# Fitting an antibody Fv to phosphoribosyl-ATP pyrophosphatase

The antibody covered a mostly helical surface of phosphoribosyl-ATP pyrophosphatase from Variovorax paradoxus, comprising a hydrophobic patch, an acidic cluster and a polar loop. All structures and binding effects were computed, not measured.

Target sequence: MTATVNTSDALARLAAVIESRLPARGGDPDKSYVARLLHKGPDAFLKKIGEEATEVVMAAKDADHGGDRTKIVNEVADLWFHTMVALAHYGFSPGEVIAELERREGTSGIEEKALRKAQAREASND

Starting Fv: VH: QVQLVQSGAEVKKPGASVKVSCKASGYNFTYYSIHWVRQAPGQGLEWMGYISDKFAELKYNEKFKGKATMTSDTSASTAYMELSSLRSDDTAVYYCARGFLVFFALDYWGQGTTVTVSS VL: DIVMTQSPSTLSASVGDRVTITCKASQSIDFLLAWYQQKPGKAPKLLISDASTLQSGVPSRFSGSGSGTEFTLTISSLQPDDFATYFCQQALETPLTFGQGTKLEIK

Here is the predicted structure of the unmutated complex.
Amino acid sequence: MTATVNTSDALARLAAVIESRLPARGGDPDKSYVARLLHKGPDAFLKKIGEEATEVVMAAKDADHGGDRTKIVNEVADLWFHTMVALAHYGFSPGEVIAELERREGTSGIEEKALRKAQAREASND
Amino acid sequence: QVQLVQSGAEVKKPGASVKVSCKASGYNFTYYSIHWVRQAPGQGLEWMGYISDKFAELKYNEKFKGKATMTSDTSASTAYMELSSLRSDDTAVYYCARGFLVFFALDYWGQGTTVTVSS
Amino acid sequence: DIVMTQSPSTLSASVGDRVTITCKASQSIDFLLAWYQQKPGKAPKLLISDASTLQSGVPSRFSGSGSGTEFTLTISSLQPDDFATYFCQQALETPLTFGQGTKLEIK
Repeated sequence: MTATVNTSDALARLAAVIESRLPARGGDPDKSYVARLLHKGPDAFLKKIGEEATEVVMAAKDADHGGDRTKIVNEVADLWFHTMVALAHYGFSPGEVIAELERREGTSGIEEKALRKAQAREASND
Repeated sequence: QVQLVQSGAEVKKPGASVKVSCKASGYNFTYYSIHWVRQAPGQGLEWMGYISDKFAELKYNEKFKGKATMTSDTSASTAYMELSSLRSDDTAVYYCARGFLVFFALDYWGQGTTVTVSS
Repeated sequence: DIVMTQSPSTLSASVGDRVTITCKASQSIDFLLAWYQQKPGKAPKLLISDASTLQSGVPSRFSGSGSGTEFTLTISSLQPDDFATYFCQQALETPLTFGQGTKLEIK
């Protein structure tokens, strides 16, 4: 089975790597950084989320003042990574986040369609 | 473009030490790891360890603890590996290679540094 | 440590042939396998990551497949530039470990 490289595949692969390193899956804190974060527990990786969010802000400020703009992508990637560690610890996947974002887009679109078509009584979930 | 350029070949006597450098360019050094891999003459590849600046990671293959010391200088975008108490079986080509902390595939490699240890 | 075993150790083939190199892991590594090509006197070059993801600039005649403990590298139509030694590497955990190599020679 051959997988194609795209954004959805990349996030799924990263999620799979993180999940393979959960304590319940036998992740070894001596063999990977991810396993070590997961074994330290939520304060460790939740603190990283705060730190990386701040570093995104600082990278943006640096870019506004002549700094290296590519740091923005790097710091956002680090932030995404640590949020995905948190998701895995709490039993969620990036796919569920994507589904929630799609639901908001789809719910908004469904409501907009209903309003235009119905102008009267199109059903929505009550 | 991403490049890793290593210091030149070294010929050493047993008991000496050597420090190999690996200068990175074309990307932001701090966000990636540098791995060291050796290849003895006619042999396969053997992973020695990695260093990552941003995540403060330093990991050695147990076989090379006490033999190899890996450091980096982020301001120079350069990683170093020092081999101590050299023996003839330390004769090999030593590569640096770029990786990322989560994904251990090594996407860019230095040209290699030949270290020859002979009496 | 995860032991990686390649077969065959040496493979003789002609330009235009389809060849397959196999890599077996001593335990499941999911899809976390890389393939490298090494020519004499040169550094290894990453061809494939994550079992099947082709690296930028690598010809499409190279492909990878497999998961768990068995993986294959396939070259669909050999070119003269493809005669080299090929290594697999597990990318699941430290210490990183490589297969012993498969030397692909001209017949």

Residues are numbered sequentially along each chain. Initially, CDR-H3 lay against target Leu14, Val17, Val34 and Phe81, CDR-H2 reached the acidic cluster, and the light chain spanned target Arg13 to Lys31. Each variant was built on the baseline, the best design at that point.

## Heavy-chain F100G

Modeling suggested that, upon F100G, the binder lost affinity. Heavy-chain Phe100 had only grazed target Asp78, and glycine made no stable contact. Contacts shifted elsewhere, with heavy-chain Val102 leaving target Val34, so the ring may have supported a loop shape that flexible glycine could not hold.

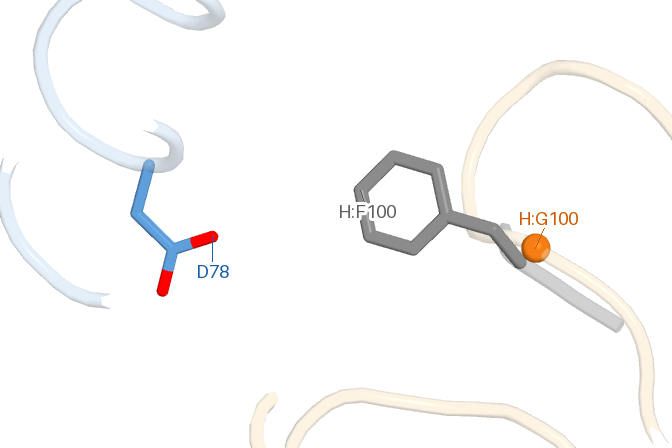
Heavy-chain F100G near target Asp78, with the old side chain gray, the new residue orange and the target blue. Dashes in these pictures mark polar contacts in a single prediction; the description keeps to bonds found in a majority of the models.

## Heavy-chain N28T+K54R+F104Y

Next to the baseline, this variant was predicted to bind worse. Heavy-chain Lys54 had formed salt bridges with target Glu52, Glu55, Glu75 and Asp78; arginine missed Glu55. Heavy-chain Thr28 gained a hydrogen bond to target Asp68 and Tyr104 stayed peripheral, while heavy-chain Val102 lost its backbone bond to target Arg21. No single replacement could be blamed.

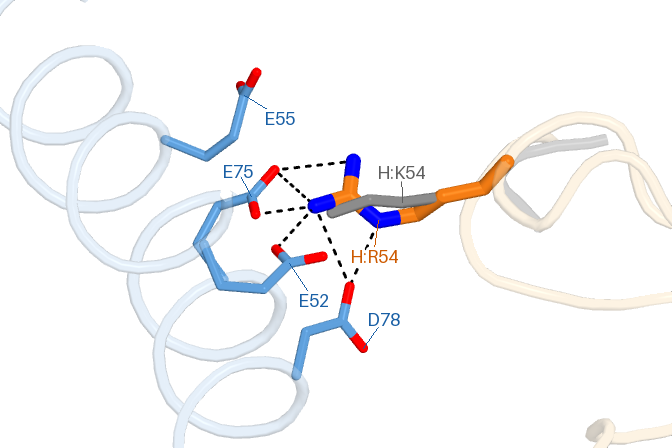
Heavy-chain K54R with target Glu52, Glu55, Glu75 and Asp78.

## Heavy-chain Y32H+A56D and light-chain T53R

With these replacements, binding was expected to be comparable. Neither heavy-chain position held a stable target contact before or after. Light-chain Arg53 packed against target Arg13, which threonine had only brushed, but repulsion between their positive charges may have offset that gain. The starting design remained the baseline.

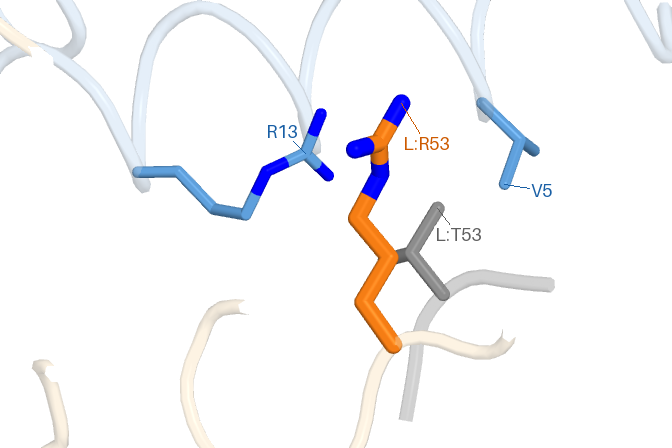
Light-chain T53R with target Val5 and Arg13.

## Light-chain D30H

Our model estimated that D30H slightly boosted binding. Light-chain Asp30 had scarcely reached target Ser20, whereas histidine rested against it, probably because its ring offered more packing surface. Heavy-chain Lys54 lost its salt bridge to target Glu55 in this model. D30H was carried forward.

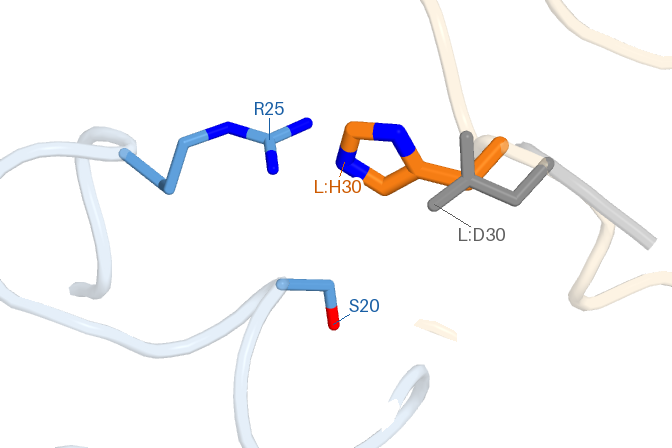
Light-chain D30H with target Ser20 and Arg25.

## Heavy-chain E57Q

For predicted binding, E57Q was neutral, and it was not kept. Like the original heavy-chain glutamate, glutamine packed against target Tyr33, but it gave up the salt bridge to target Arg36. The two side chains have similar shapes, so the charge apparently contributed little.

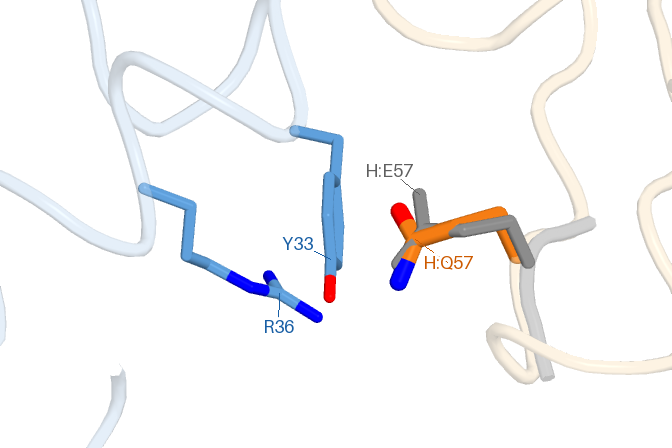
Heavy-chain E57Q with target Tyr33 and Arg36.

## Heavy-chain Y32T+F55Y and light-chain T94K

Modeling suggested that these replacements cost a great deal of affinity. Heavy-chain Tyr55 gained hydrogen bonds to target Asp78 and Arg36 but lost phenylalanine's packing against target Lys48 and His82. Light-chain Lys94 lost the backbone-to-backbone bond with target Lys31, and heavy-chain Thr32 no longer grazed target Asn74. The new bonds apparently could not compensate, though the cause was not isolated.

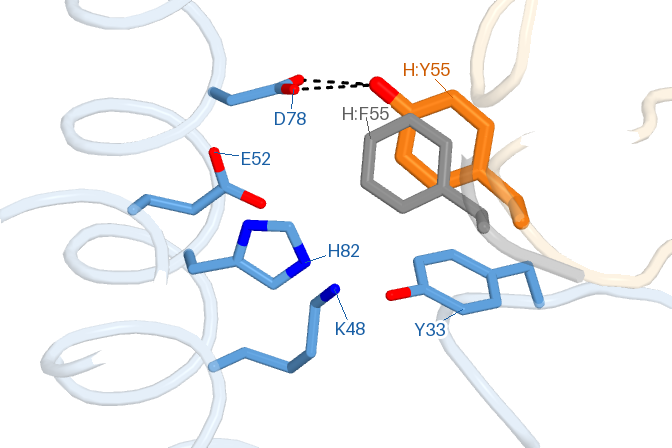
Heavy-chain F55Y with target Tyr33, Lys48, Glu52, Asp78 and His82.

## Heavy-chain E57W+L101M and light-chain T94Y

Compared with the baseline, this variant was predicted to bind far worse. Heavy-chain Glu57 and Leu101 had both leaned on target Tyr33, and light-chain Thr94 had bonded to the backbone of target Lys31. Larger rings might have crowded this region, but the complex could not be modeled reliably, leaving no new contacts to interpret.

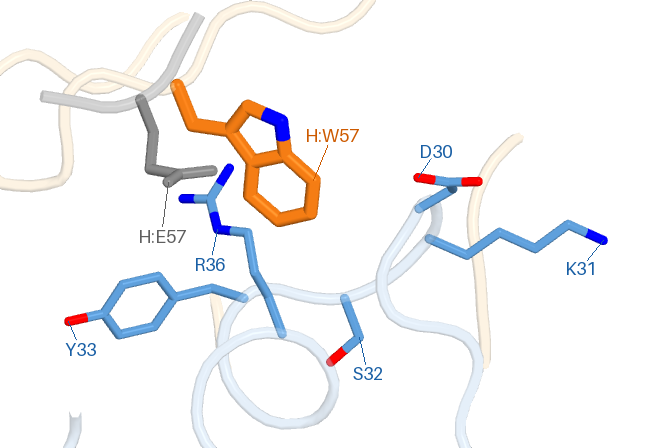
Heavy-chain E57W with target Asp30, Lys31, Ser32, Tyr33 and Arg36.

## Heavy-chain F103Y

With F103Y, binding was expected to improve. Heavy-chain Tyr103 preserved the aromatic packing against target Leu14 and Val17, and light-chain Thr53 settled against target Arg13. The added hydroxyl showed no hydrogen bond to the target, so the contacts did not fully explain the gain. F103Y joined the baseline.

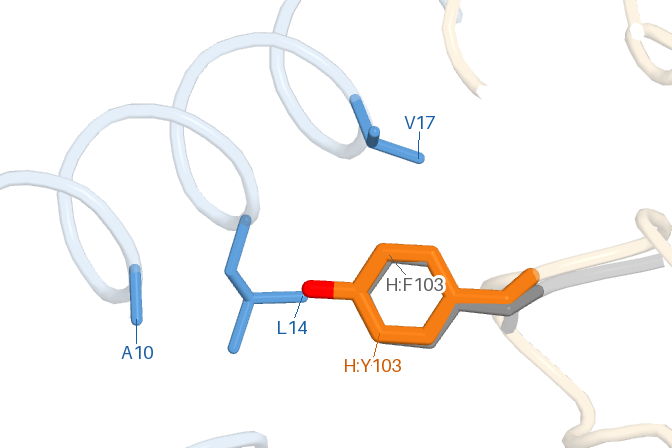
Heavy-chain F103Y with target Ala10, Leu14 and Val17.

## Heavy-chain V102I

Our model estimated that V102I left binding essentially unchanged. Heavy-chain Ile102 retained valine's packing against target Leu14, Val34 and Phe81 and its backbone bond to target Arg21. Both it and heavy-chain Tyr103 lost packing against target Val17, suggesting that the extra carbon rearranged the fit without improving it. Valine stayed.

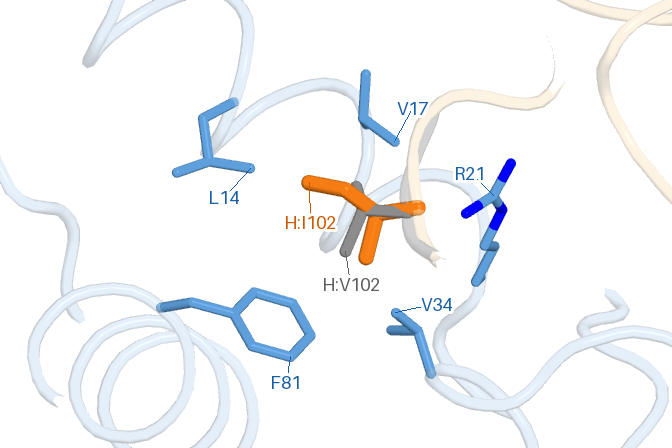
Heavy-chain V102I with target Leu14, Val17, Arg21, Val34 and Phe81.

## Heavy-chain F100Y+L101F and light-chain L92Y

For computed binding, this combination was neutral, and it was set aside. Heavy-chain Tyr100 still only skimmed target Asp78, while heavy-chain Phe101 reached target Phe81 as well as Tyr33. Light-chain Tyr92 added packing and a hydrogen bond at target Ser20. However, heavy-chain Val102 withdrew from target Leu14 and Val17, perhaps canceling those gains.

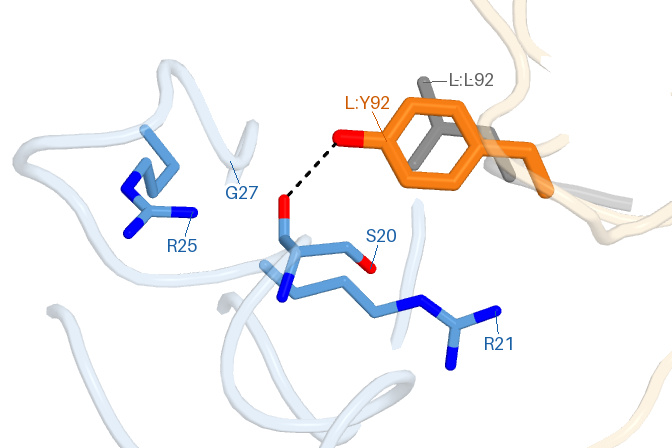
Light-chain L92Y with target Ser20, Arg21, Arg25 and Gly27.

## Heavy-chain K54R and light-chain S52T+T53S

Modeling suggested that the binder lost affinity with these replacements. Heavy-chain Arg54 again missed target Glu55, which lysine reached in this baseline. Light-chain Ser53, lacking threonine's methyl group, lost its packing against target Arg13, and light-chain position 52 remained out of contact. Arginine's broad tip may have suited the acidic cluster less well, but it was never tested alone.

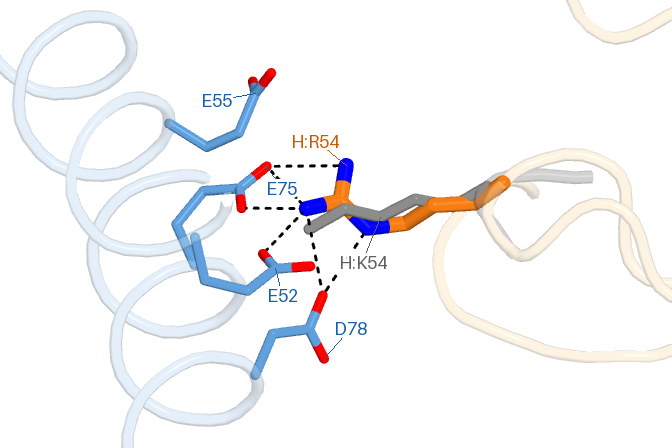
Heavy-chain K54R beside target Glu52, Glu55, Glu75 and Asp78.

## Heavy-chain F100Y and light-chain T53R+L92F

Next to the baseline, this variant was predicted to bind better, and all three replacements were carried forward. Light-chain Phe92 kept leucine's backbone bond to target Arg21 and added packing against target Ser20, Arg21 and Gly26. Light-chain His30 gained a bond to the backbone of target Arg25. Light-chain Arg53 lay against target Arg13 despite their like charges, and heavy-chain Tyr100 remained peripheral.

F100Y and T53R had each appeared in neutral combinations, making the flat ring of Phe92 a plausible contributor, although no variant isolated it.

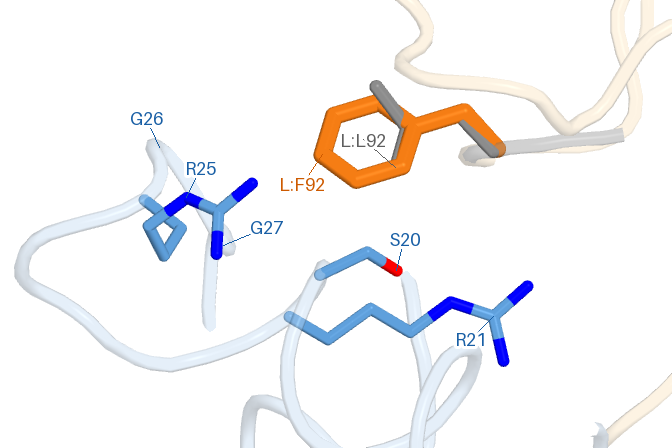
Light-chain L92F with target Ser20, Arg21, Arg25, Gly26 and Gly27.

## Heavy-chain F55N

With F55N, binding was expected to be comparable. Heavy-chain Phe55 had packed against target Asp78 and His82, whereas asparagine merely brushed target Tyr33 and Lys48. The contacts did not explain this tolerance, but the ring seemed dispensable here. The baseline was unchanged.

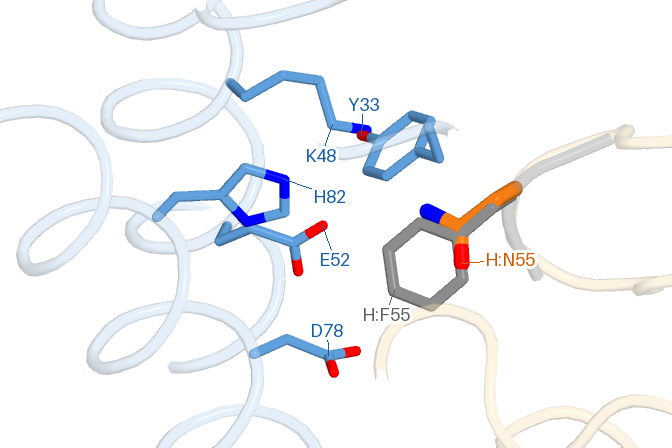
Heavy-chain F55N with target Tyr33, Lys48, Glu52, Asp78 and His82.

## Heavy-chain Y31T

Our model estimated that Y31T diminished binding. Heavy-chain Tyr31 had packed against target Asn74 and Glu75 and hydrogen-bonded to the latter. Threonine also carries a hydroxyl but was probably too short, managing only a glancing contact with target Asn74.

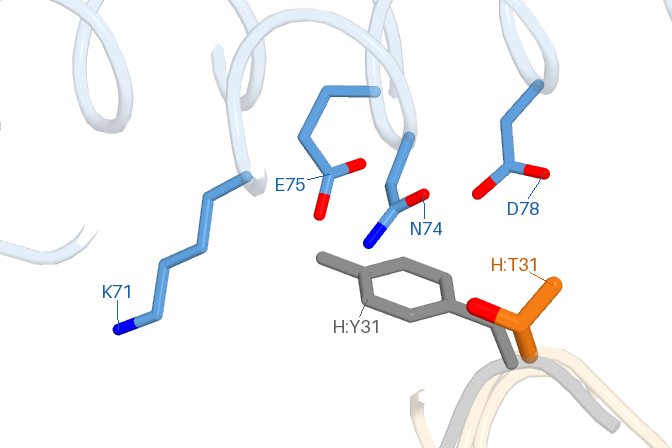
Heavy-chain Y31T with target Lys71, Asn74, Glu75 and Asp78.

## Light-chain T94Y

For predicted binding, T94Y was detrimental. Light-chain Tyr94 kept the backbone-to-backbone bond with target Lys31 and packed against target Lys31 and Ser32, but lost the bond made by threonine's hydroxyl. Light-chain His30 also lost its bond to target Ser20, and light-chain Phe92 its packing against target Arg21. The bulky ring may have unsettled these neighbors.

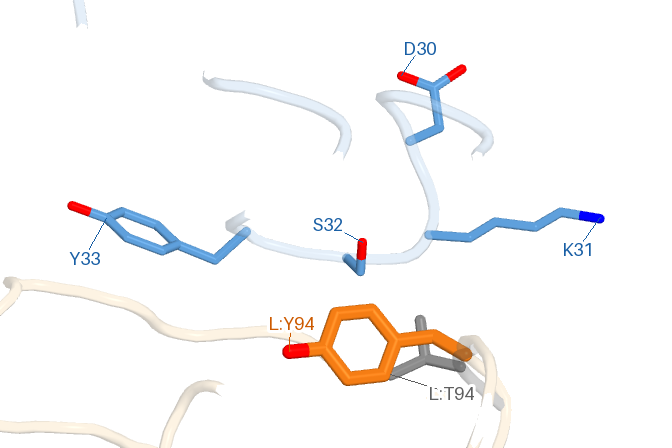
Light-chain T94Y with target Asp30, Lys31, Ser32 and Tyr33.

## The resulting design and the target's preferences

The best design combined heavy-chain F100Y+F103Y with light-chain D30H+T53R+L92F. It was predicted to bind far better than the start, with a confidently modeled interface.

Final Fv: VH: QVQLVQSGAEVKKPGASVKVSCKASGYNFTYYSIHWVRQAPGQGLEWMGYISDKFAELKYNEKFKGKATMTSDTSASTAYMELSSLRSDDTAVYYCARGYLVYFALDYWGQGTTVTVSS VL: DIVMTQSPSTLSASVGDRVTITCKASQSIHFLLAWYQQKPGKAPKLLISDASRLQSGVPSRFSGSGSGTEFTLTISSLQPDDFATYFCQQAFETPLTFGQGTKLEIK

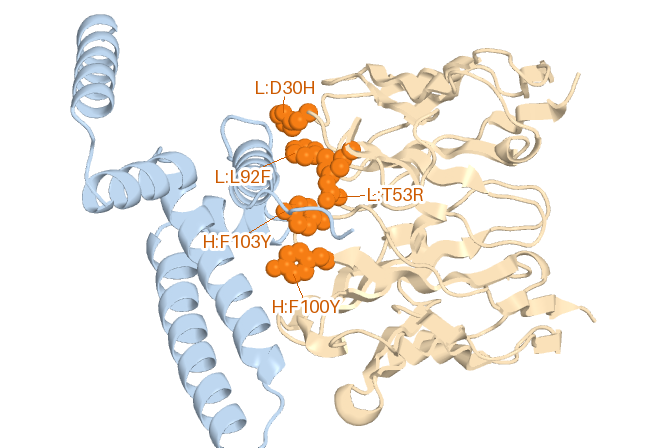
The final complex, with the target pale blue, the binder pale orange and side chains that differ from the start as orange spheres.

On the hydrophobic patch, the predictions favored valine or isoleucine at heavy-chain 102 and tyrosine at heavy-chain 103. At the acidic cluster, they favored the reach of heavy-chain Tyr31 and, less certainly, lysine over arginine at heavy-chain 54. Around target Ser20, Arg21 and the following loop, they favored histidine at light-chain 30, a small hydrogen-bonding threonine at light-chain 94 and, as part of a combination, phenylalanine at light-chain 92.

The charge at heavy-chain 57 and the ring at heavy-chain 55 each appeared optional. The predictions argued against glycine in place of the aromatic at heavy-chain 100, a short side chain at heavy-chain 31, and large residues at light-chain 94, where every variant that replaced threonine fared worse.